Designing a minibinder against a DUF1830 domain-containing protein

The target is a DUF1830 domain-containing protein from Oscillatoriales, or possibly one domain of it.

Target sequence: MSPIFDAIPPTYSDIILCYYQNATTKLEIIRISNIPGWYFEHILFPGERLLFEAVTEAKLEIYRGDRVKPNLAQVVPCIDLATKENQIAEPHLVLGCG

Starting minibinder: LKLIKMSKKEIRIIVRFLSEYMKLGKEFKSYKEFRNFFLRVMKGDPDYKEYSEEIDKILKELYKLAKKEAKSHREFLDILIDIILLNVKNQ

The two are predicted to dock like this:
Amino acid sequence: MSPIFDAIPPTYSDIILCYYQNATTKLEIIRISNIPGWYFEHILFPGERLLFEAVTEAKLEIYRGDRVKPNLAQVVPCIDLATKENQIAEPHLVLGCG
Amino acid sequence: LKLIKMSKKEIRIIVRFLSEYMKLGKEFKSYKEFRNFFLRVMKGDPDYKEYSEEIDKILKELYKLAKKEAKSHREFLDILIDIILLNVKNQ
Repeated sequence: MSPIFDAIPPTYSDIILCYYQNATTKLEIIRISNIPGWYFEHILFPGERLLFEAVTEAKLEIYRGDRVKPNLAQVVPCIDLATKENQIAEPHLVLGCG
Repeated sequence: LKLIKMSKKEIRIIVRFLSEYMKLGKEFKSYKEFRNFFLRVMKGDPDYKEYSEEIDKILKELYKLAKKEAKSHREFLDILIDIILLNVKNQ
């Protein structure tokens, strides 16, 4: 039997705000299934955008298809979908000042 | 777009609402209908209950701004997303 604290490190993982846009002309279904006990699924029509929260370990599955049976097209780590501000936290004066 | 200021907790509440609203796929004709749906989504949510006065003000300002600027329901949703993203950058 697992002790209550088996998930101690993952339970204290940071929550990140993620952004995703279906930039294709196809229907997409996005899912996160690698986080135990967490249900996440959205249908995104072409051009639609979504903001959502995820733990840093989450991976977004992107199913793409025309109608009845979309196929898994990509798996993207949610940390790569974090808002741009978080990804440019390095010394900006090196990159942004030109 | 004007920055409508939100705290980290307020941002989280609005993001949770927006996720449910986008699943609905329906445009409301009035703020009253929009707010009624918001209240249904947040029914029993202890974070909303604690911050309800500030959230109610924010929701009204978000609706008014997005409705004024948008020419379609798609733009209405996109403006809401943009306002939230601006708040995240200014945290």

All structures and binding changes described here are computed predictions, not experimental observations.

The binder carrying Arg74Ala + Asp82Ser is predicted to bind far worse than the starting design, our initial template. Both positions lie in the binder's fourth helix, where Arg74 only grazes target Pro46, Gly47 and Glu48, and Asp82 forms a salt bridge with target Arg49. The mutant cannot be placed reliably on the target. Losing the charge pair is a plausible cause, though the two substitutions cannot be judged separately.

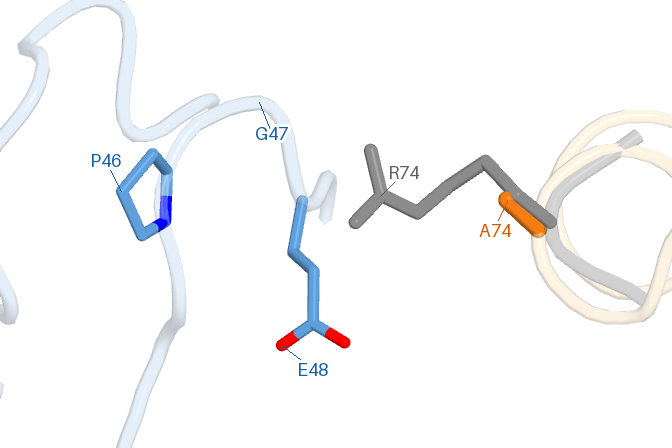
Arg74Ala near target Pro46, Gly47 and Glu48, with the old side chain gray, the new one orange and target residues blue. In every panel, a dashed line is a polar contact in that particular model; only those that persist from model to model count as bonds in the text.

With Arg74Gln + Asp78Lys, modelled binding moves sharply downward, and no dependable complex emerges. In the template, Asp78 lies against target Arg49 and forms a salt bridge with it. Lysine puts a positive charge beside that positive arginine, probably turning attraction into repulsion.

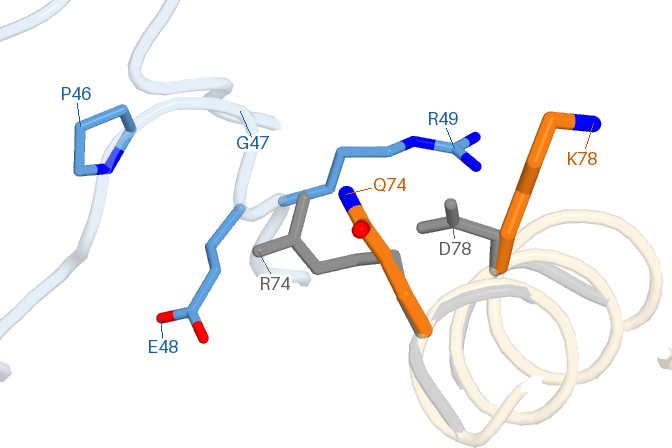
Arg74Gln + Asp78Lys laid onto the template's pose, by target Pro46, Gly47, Glu48 and Arg49.

The Asp82Phe + Leu85Ser mutant looks like a step backward in predicted binding. The template's Leu85, also in helix four, nestles against target Tyr19, Leu51 and Thr83. The mutant docks differently: Phe82 meets target Asp66, Arg67 and Val68, while Ser85 touches Leu27 and hydrogen bonds to the Gly65 backbone. Without the acid and the leucine, the original site apparently no longer holds the helix.

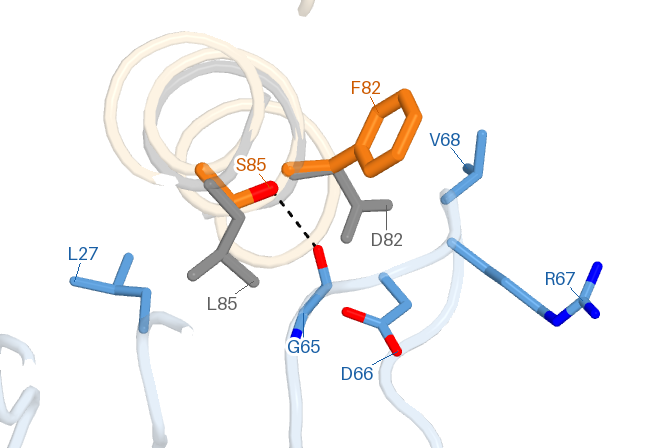
Asp82Phe + Leu85Ser by target Leu27, Gly65, Asp66, Arg67 and Val68, with the old binder laid onto the new pose.

For Asp78Arg + Ile81Leu, predicted affinity declines steeply, and the binder's placement becomes uncertain. The template's Ile81 fits against target Tyr19, Arg49 and Leu51. Leucine keeps its hydrophobic character while changing its shape, so the likelier culprit is the positive charge brought next to target Arg49.

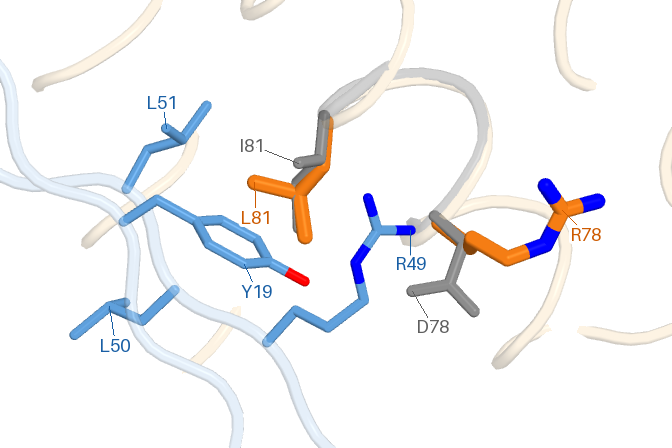
Asp78Arg + Ile81Leu laid onto the template's pose, by target Tyr19, Arg49, Leu50 and Leu51.

The binder carrying Ile81Val + Ile84Thr is expected to underperform the template by a wide margin. Val81 still reaches target Arg49 and Leu51 but loses Tyr19. Thr84 touches target Leu51 as the isoleucine did, with a smaller, more polar side chain. Even with the charges untouched, thinning this hydrophobic face appears costly.

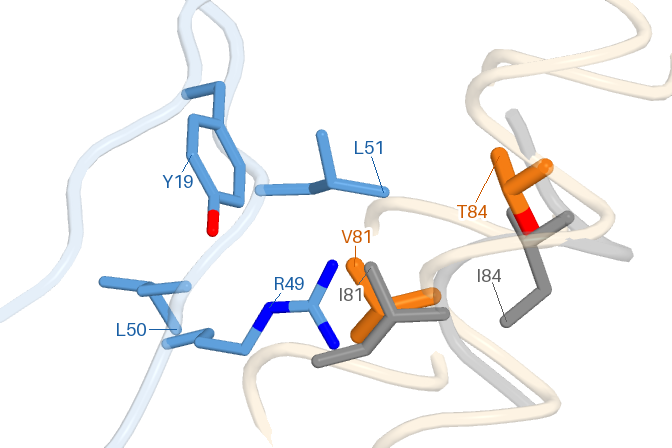
Ile81Val + Ile84Thr by target Tyr19, Arg49, Leu50 and Leu51.

After Asp78Arg + Val88Ser, computed binding falls far below the template's, with no trustworthy docking. The binder's Val88, late in helix four, only brushes target Leu17 and Thr83. Suspicion again falls on replacing the Asp78 salt bridge with a charge that should repel target Arg49.

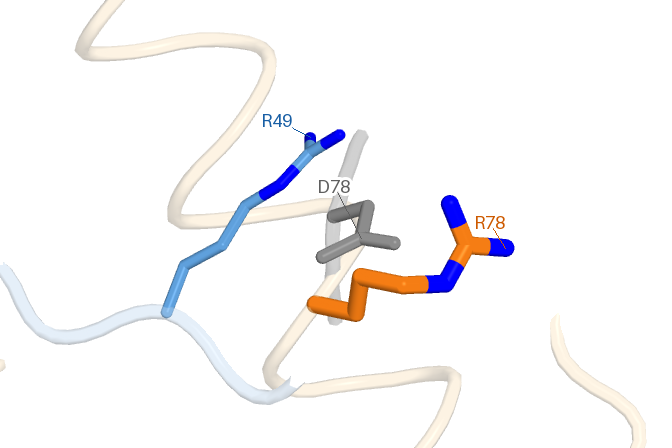
Asp78Arg beside target Arg49.

The Arg12Ile + Val88Asn mutant looks like a wash in the prediction. Arg12, in the binder's first helix, forms a salt bridge with target Glu53, whereas isoleucine can only rest against it. The binder shifts, and its Arg16 comes up against Glu53. Meanwhile Asn88 contacts target Leu17 and hydrogen bonds to Thr83. These gains may offset the lost bridge. The template is unchanged.

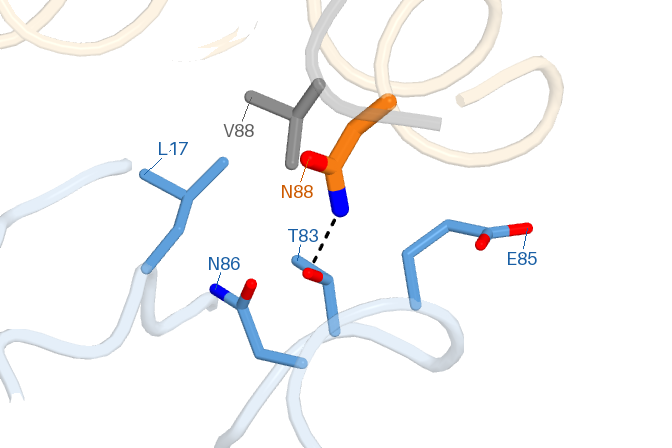
Val88Asn by target Leu17, Thr83, Glu85 and Asn86.

For Leu85Ala + Val88Met, modelled affinity drops heavily, and the complex is poorly defined. Alanine is too short to replace the binder's leucine against target Tyr19, Leu51 and Thr83. A longer side chain at the peripheral position 88 does not appear to make up for it.

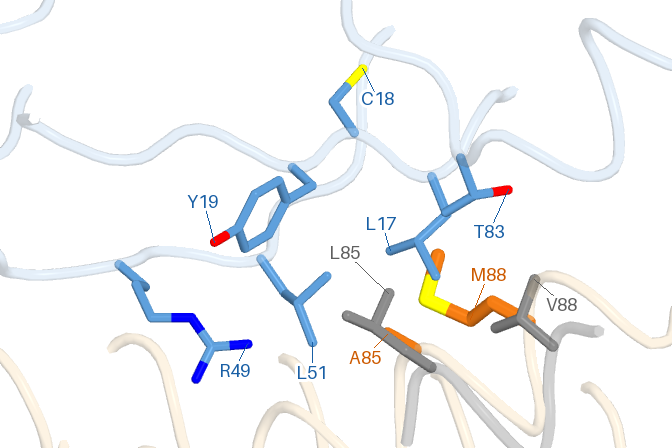
Leu85Ala + Val88Met laid onto the template's pose, by target Leu17, Tyr19, Leu51 and Thr83.

The binder carrying Arg12Leu + Ser19Ala is predicted to outperform the template. Leu12 keeps contact with target Glu53 but gives up the salt bridge, and binder Arg16 again moves against Glu53 as the docking adjusts. Ser19, also in helix one, hydrogen bonds to target His42 in the template, and Ala19 does so through its backbone. Alanine favors helices and may let this one seat better, although neither substitution is tested alone. This mutant becomes the template.

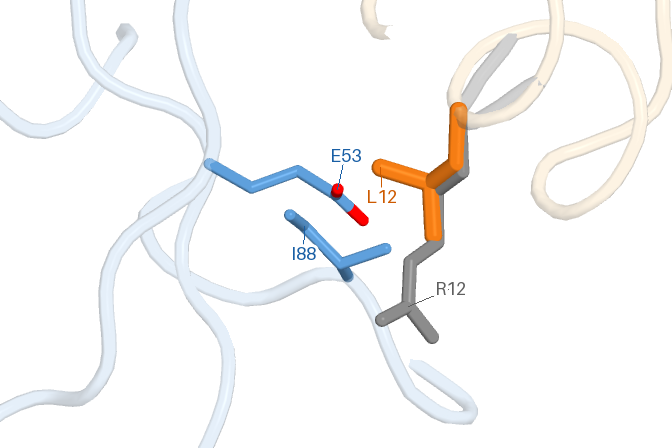
Arg12Leu by target Glu53 and Ile88, with the old binder laid onto the new pose.

With Leu12Arg + Met22Gln, computed binding moves upward. Arg12 restores the salt bridge to target Glu53. In helix one, Gln22 trades methionine's contacts with target His42 and Leu50 for a hydrogen bond to the Arg49 backbone. Binder Asp78 gains close contact with Arg49, while Arg16 eases off Glu53 and Ala19 loses its hydrogen bond. The new polar pairings probably outweigh the losses. This mutant is now the template, carrying Ala19 and Gln22 forward with the original Arg12.

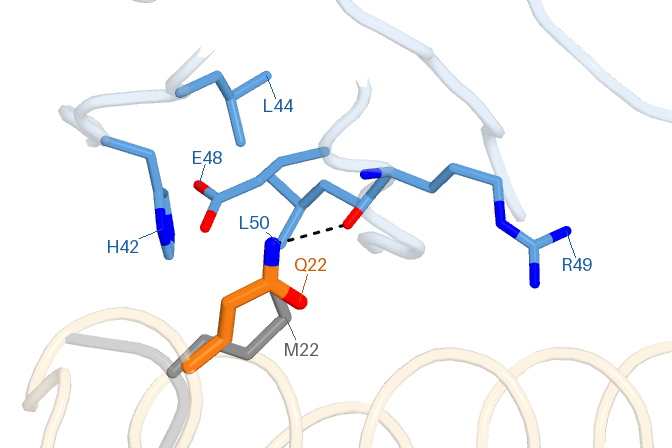
Met22Gln by target His42, Leu44, Glu48, Arg49 and Leu50.

The Pro46Lys + Tyr63Phe mutant looks no better or worse in the model. Both positions belong to the binder's third helix, and neither engages the target consistently before or after substitution, which fits the neutral result.

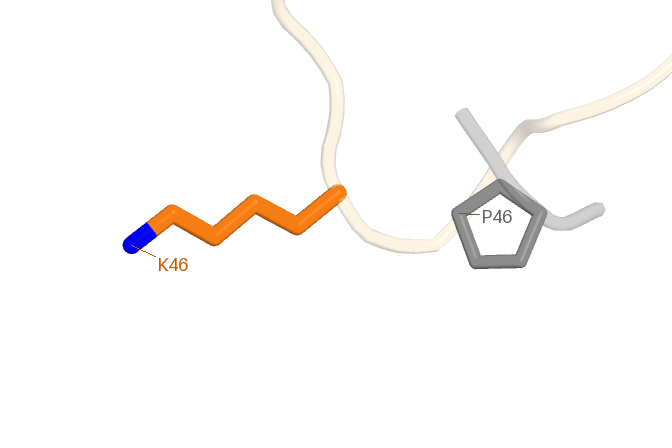
Binder Pro46Lys, with the old binder laid onto the new pose and no target residue close enough to draw.

For Arg16Phe + Asp82Tyr, predicted affinity declines drastically, and no reliable docking is found. In this template, Arg16 of helix one forms a salt bridge with target Glu53, as Asp82 does with target Arg49. Uncharged aromatic rings can make neither bridge, and their bulk may also crowd the interface.

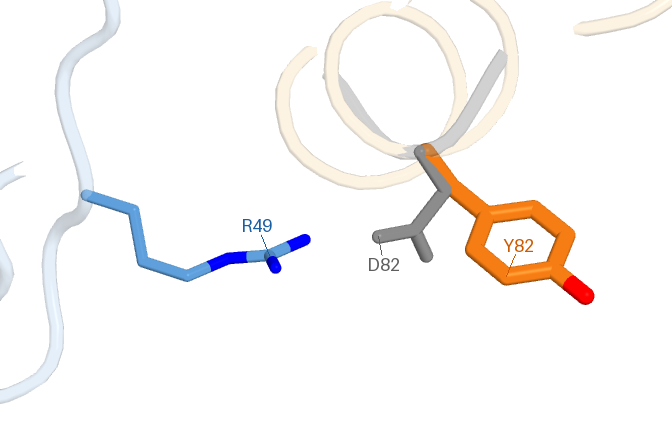
Asp82Tyr laid onto the template's pose, beside target Arg49.

The binder carrying Ile14Met + Glu53Lys is expected to match the template. This Glu53 is the binder's own, in helix three, and Ile14 is in helix one. The binder settles a little differently, but neither position holds a lasting contact with the target in either form, which may be why even a charge reversal is tolerated.

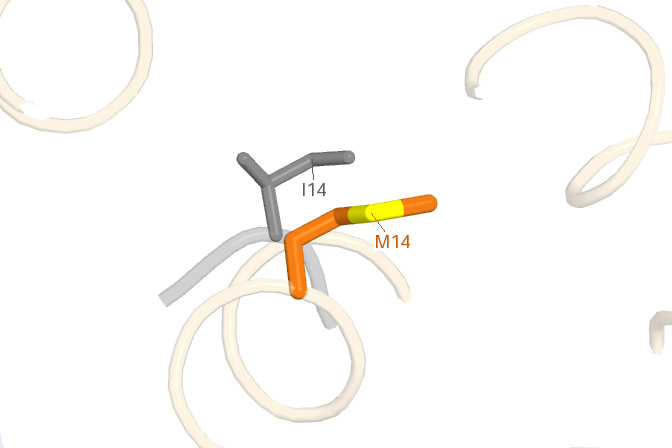
Ile14Met, with no target residue close enough to draw.

After Asp78Gln + Asp82Trp, modelled binding moves far downward, leaving the complex unresolved. Both template aspartates form salt bridges with target Arg49, and Asp78 also has a backbone hydrogen bond with it. No positive charge is introduced here, which suggests that removing the acids, perhaps aggravated by tryptophan's size, is damaging enough.

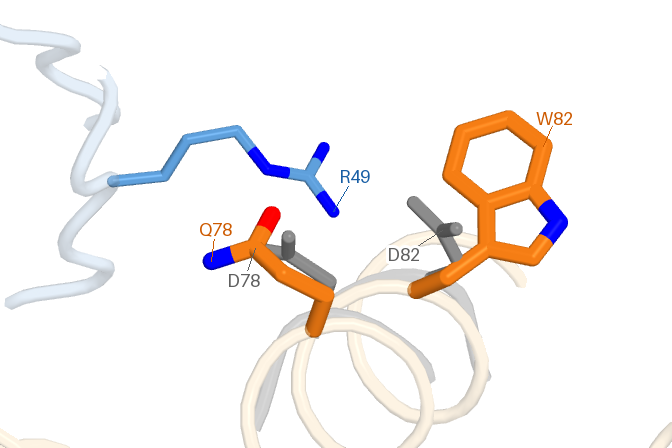
Asp78Gln + Asp82Trp laid onto the template's pose, beside target Arg49.

The Lys49Ile + Ser52Lys mutant looks about even with the template in predicted binding. These helix-three positions of the binder stay clear of the interface. Binder Arg16 comes into closer contact with target Glu53, without evident benefit.

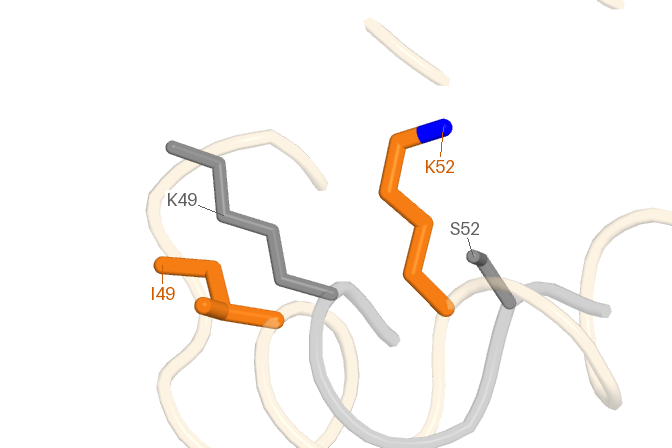
Lys49Ile + Ser52Lys, with no target residue close enough to draw.

For Arg35Leu + Lys49Ile, computed affinity holds steady. Neither site, in binder helices two and three, has a regular partner on the target. Elsewhere, binder Gln22 leaves the target's Arg49 backbone, hydrogen bonds to His42 and the Ile43 backbone, and touches Leu50. The glutamine seems to have alternative partners of similar worth.

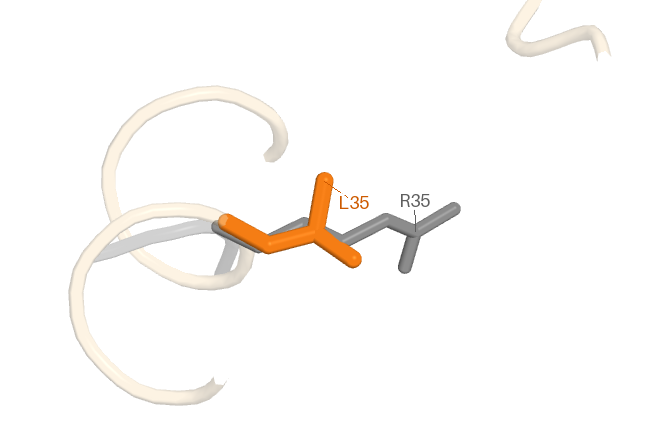
Arg35Leu, with no target residue close enough to draw.

The binder carrying Gln22Arg + Lys23Met is predicted to underperform the template. Arg22 gives up the hydrogen bond to the target's Arg49 backbone, bonds instead to His42 and the Ile43 backbone, and forms a salt bridge with Glu48. Met23 leans on target His42 as lysine did, while binder Asp78 loses its close fit against Arg49. The contacts do not clearly explain the decline, a reminder that a new salt bridge guarantees nothing.

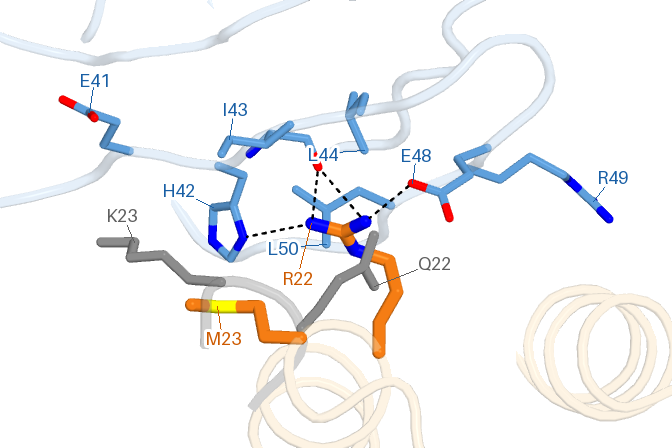
Gln22Arg + Lys23Met by target His42, Ile43, Glu48 and Arg49.

With Lys26Ile + Arg74Gln, modelled binding moves neither up nor down. Binder position 26 is in a loop and has no persistent target contact. The template's Arg74 forms a salt bridge with target Glu48 and hydrogen bonds to the Pro46 backbone, whereas Gln74 bonds to the Gly47 backbone. Binder Gln22 switches from Arg49 to target His42, Ile43 and Glu48, and Asp78 sits less snugly on Arg49. Since Gln74 is tolerated here, the earlier Arg74Gln + Asp78Lys loss probably came from the lysine, although the template differed.

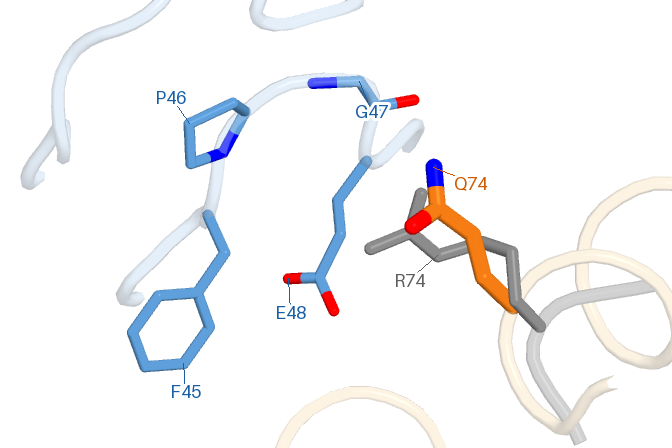
Arg74Gln by target Phe45, Pro46, Gly47 and Glu48.

The Asp78Glu + Asp82Ser mutant looks like a step backward in the model. Glu78 keeps the salt bridge and backbone hydrogen bond with target Arg49 but no longer lies closely against it, and Ser82 offers that arginine a hydrogen bond in place of a salt bridge. The binder still docks, yet a longer acid and a neutral hydroxyl seem a poorer match than the paired aspartates.

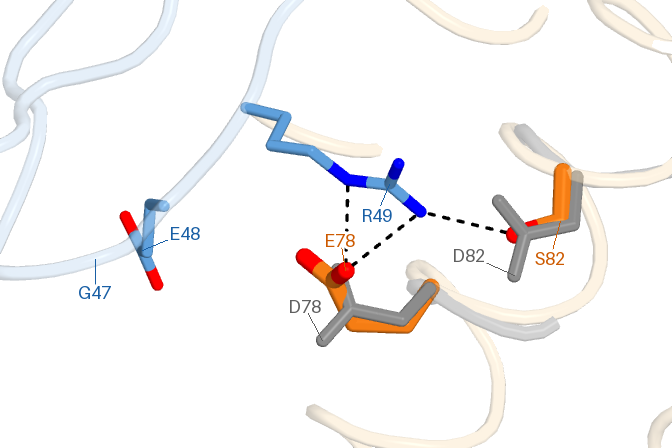
Asp78Glu + Asp82Ser by target Gly47, Glu48 and Arg49.

The best design overall is therefore the starting binder with Ser19Ala + Met22Gln. It is predicted to bind far better than the start, and its interface is modelled with confidence.

Final design: LKLIKMSKKEIRIIVRFLAEYQKLGKEFKSYKEFRNFFLRVMKGDPDYKEYSEEIDKILKELYKLAKKEAKSHREFLDILIDIILLNVKNQ

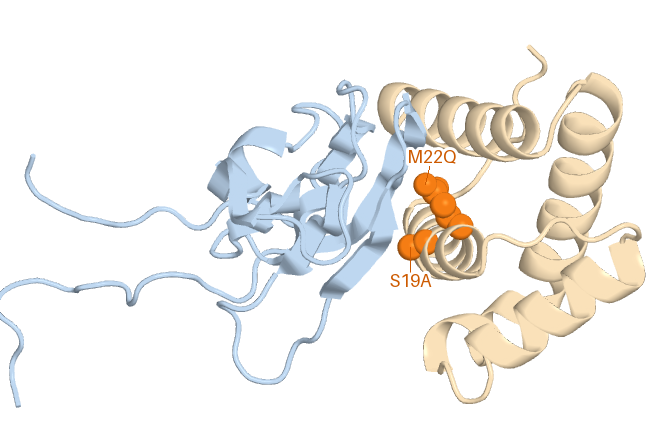
The whole final complex, with the target pale blue, the binder pale orange and side chains that differ from the start as orange spheres.

The predictions favor a binder whose fourth helix meets target Arg49 with aspartates at 78 and 82, next to full-sized hydrophobic residues: Ile81 and Ile84 against target Leu51, and Leu85 against Leu51 and Tyr19. Every mutant altering any of these five positions is predicted to bind worse, though always with two substitutions at once. The changes to avoid are positive charge at 78, loss of the acid at 82, and smaller or more polar side chains on the hydrophobic face.

In helix one, the predictions favor small Ala19 together with neutral, hydrogen-bonding Gln22, and disfavor the Arg22 and Met23 combination. The best design also sets Arg12 and Arg16 against target Glu53, Val15 against target Leu17, Leu51 and Phe52, and Lys23 against target His42. Positions 12, 74 and 88 appear more forgiving, and the substitutions tried away from the interface leave predicted binding about where it was.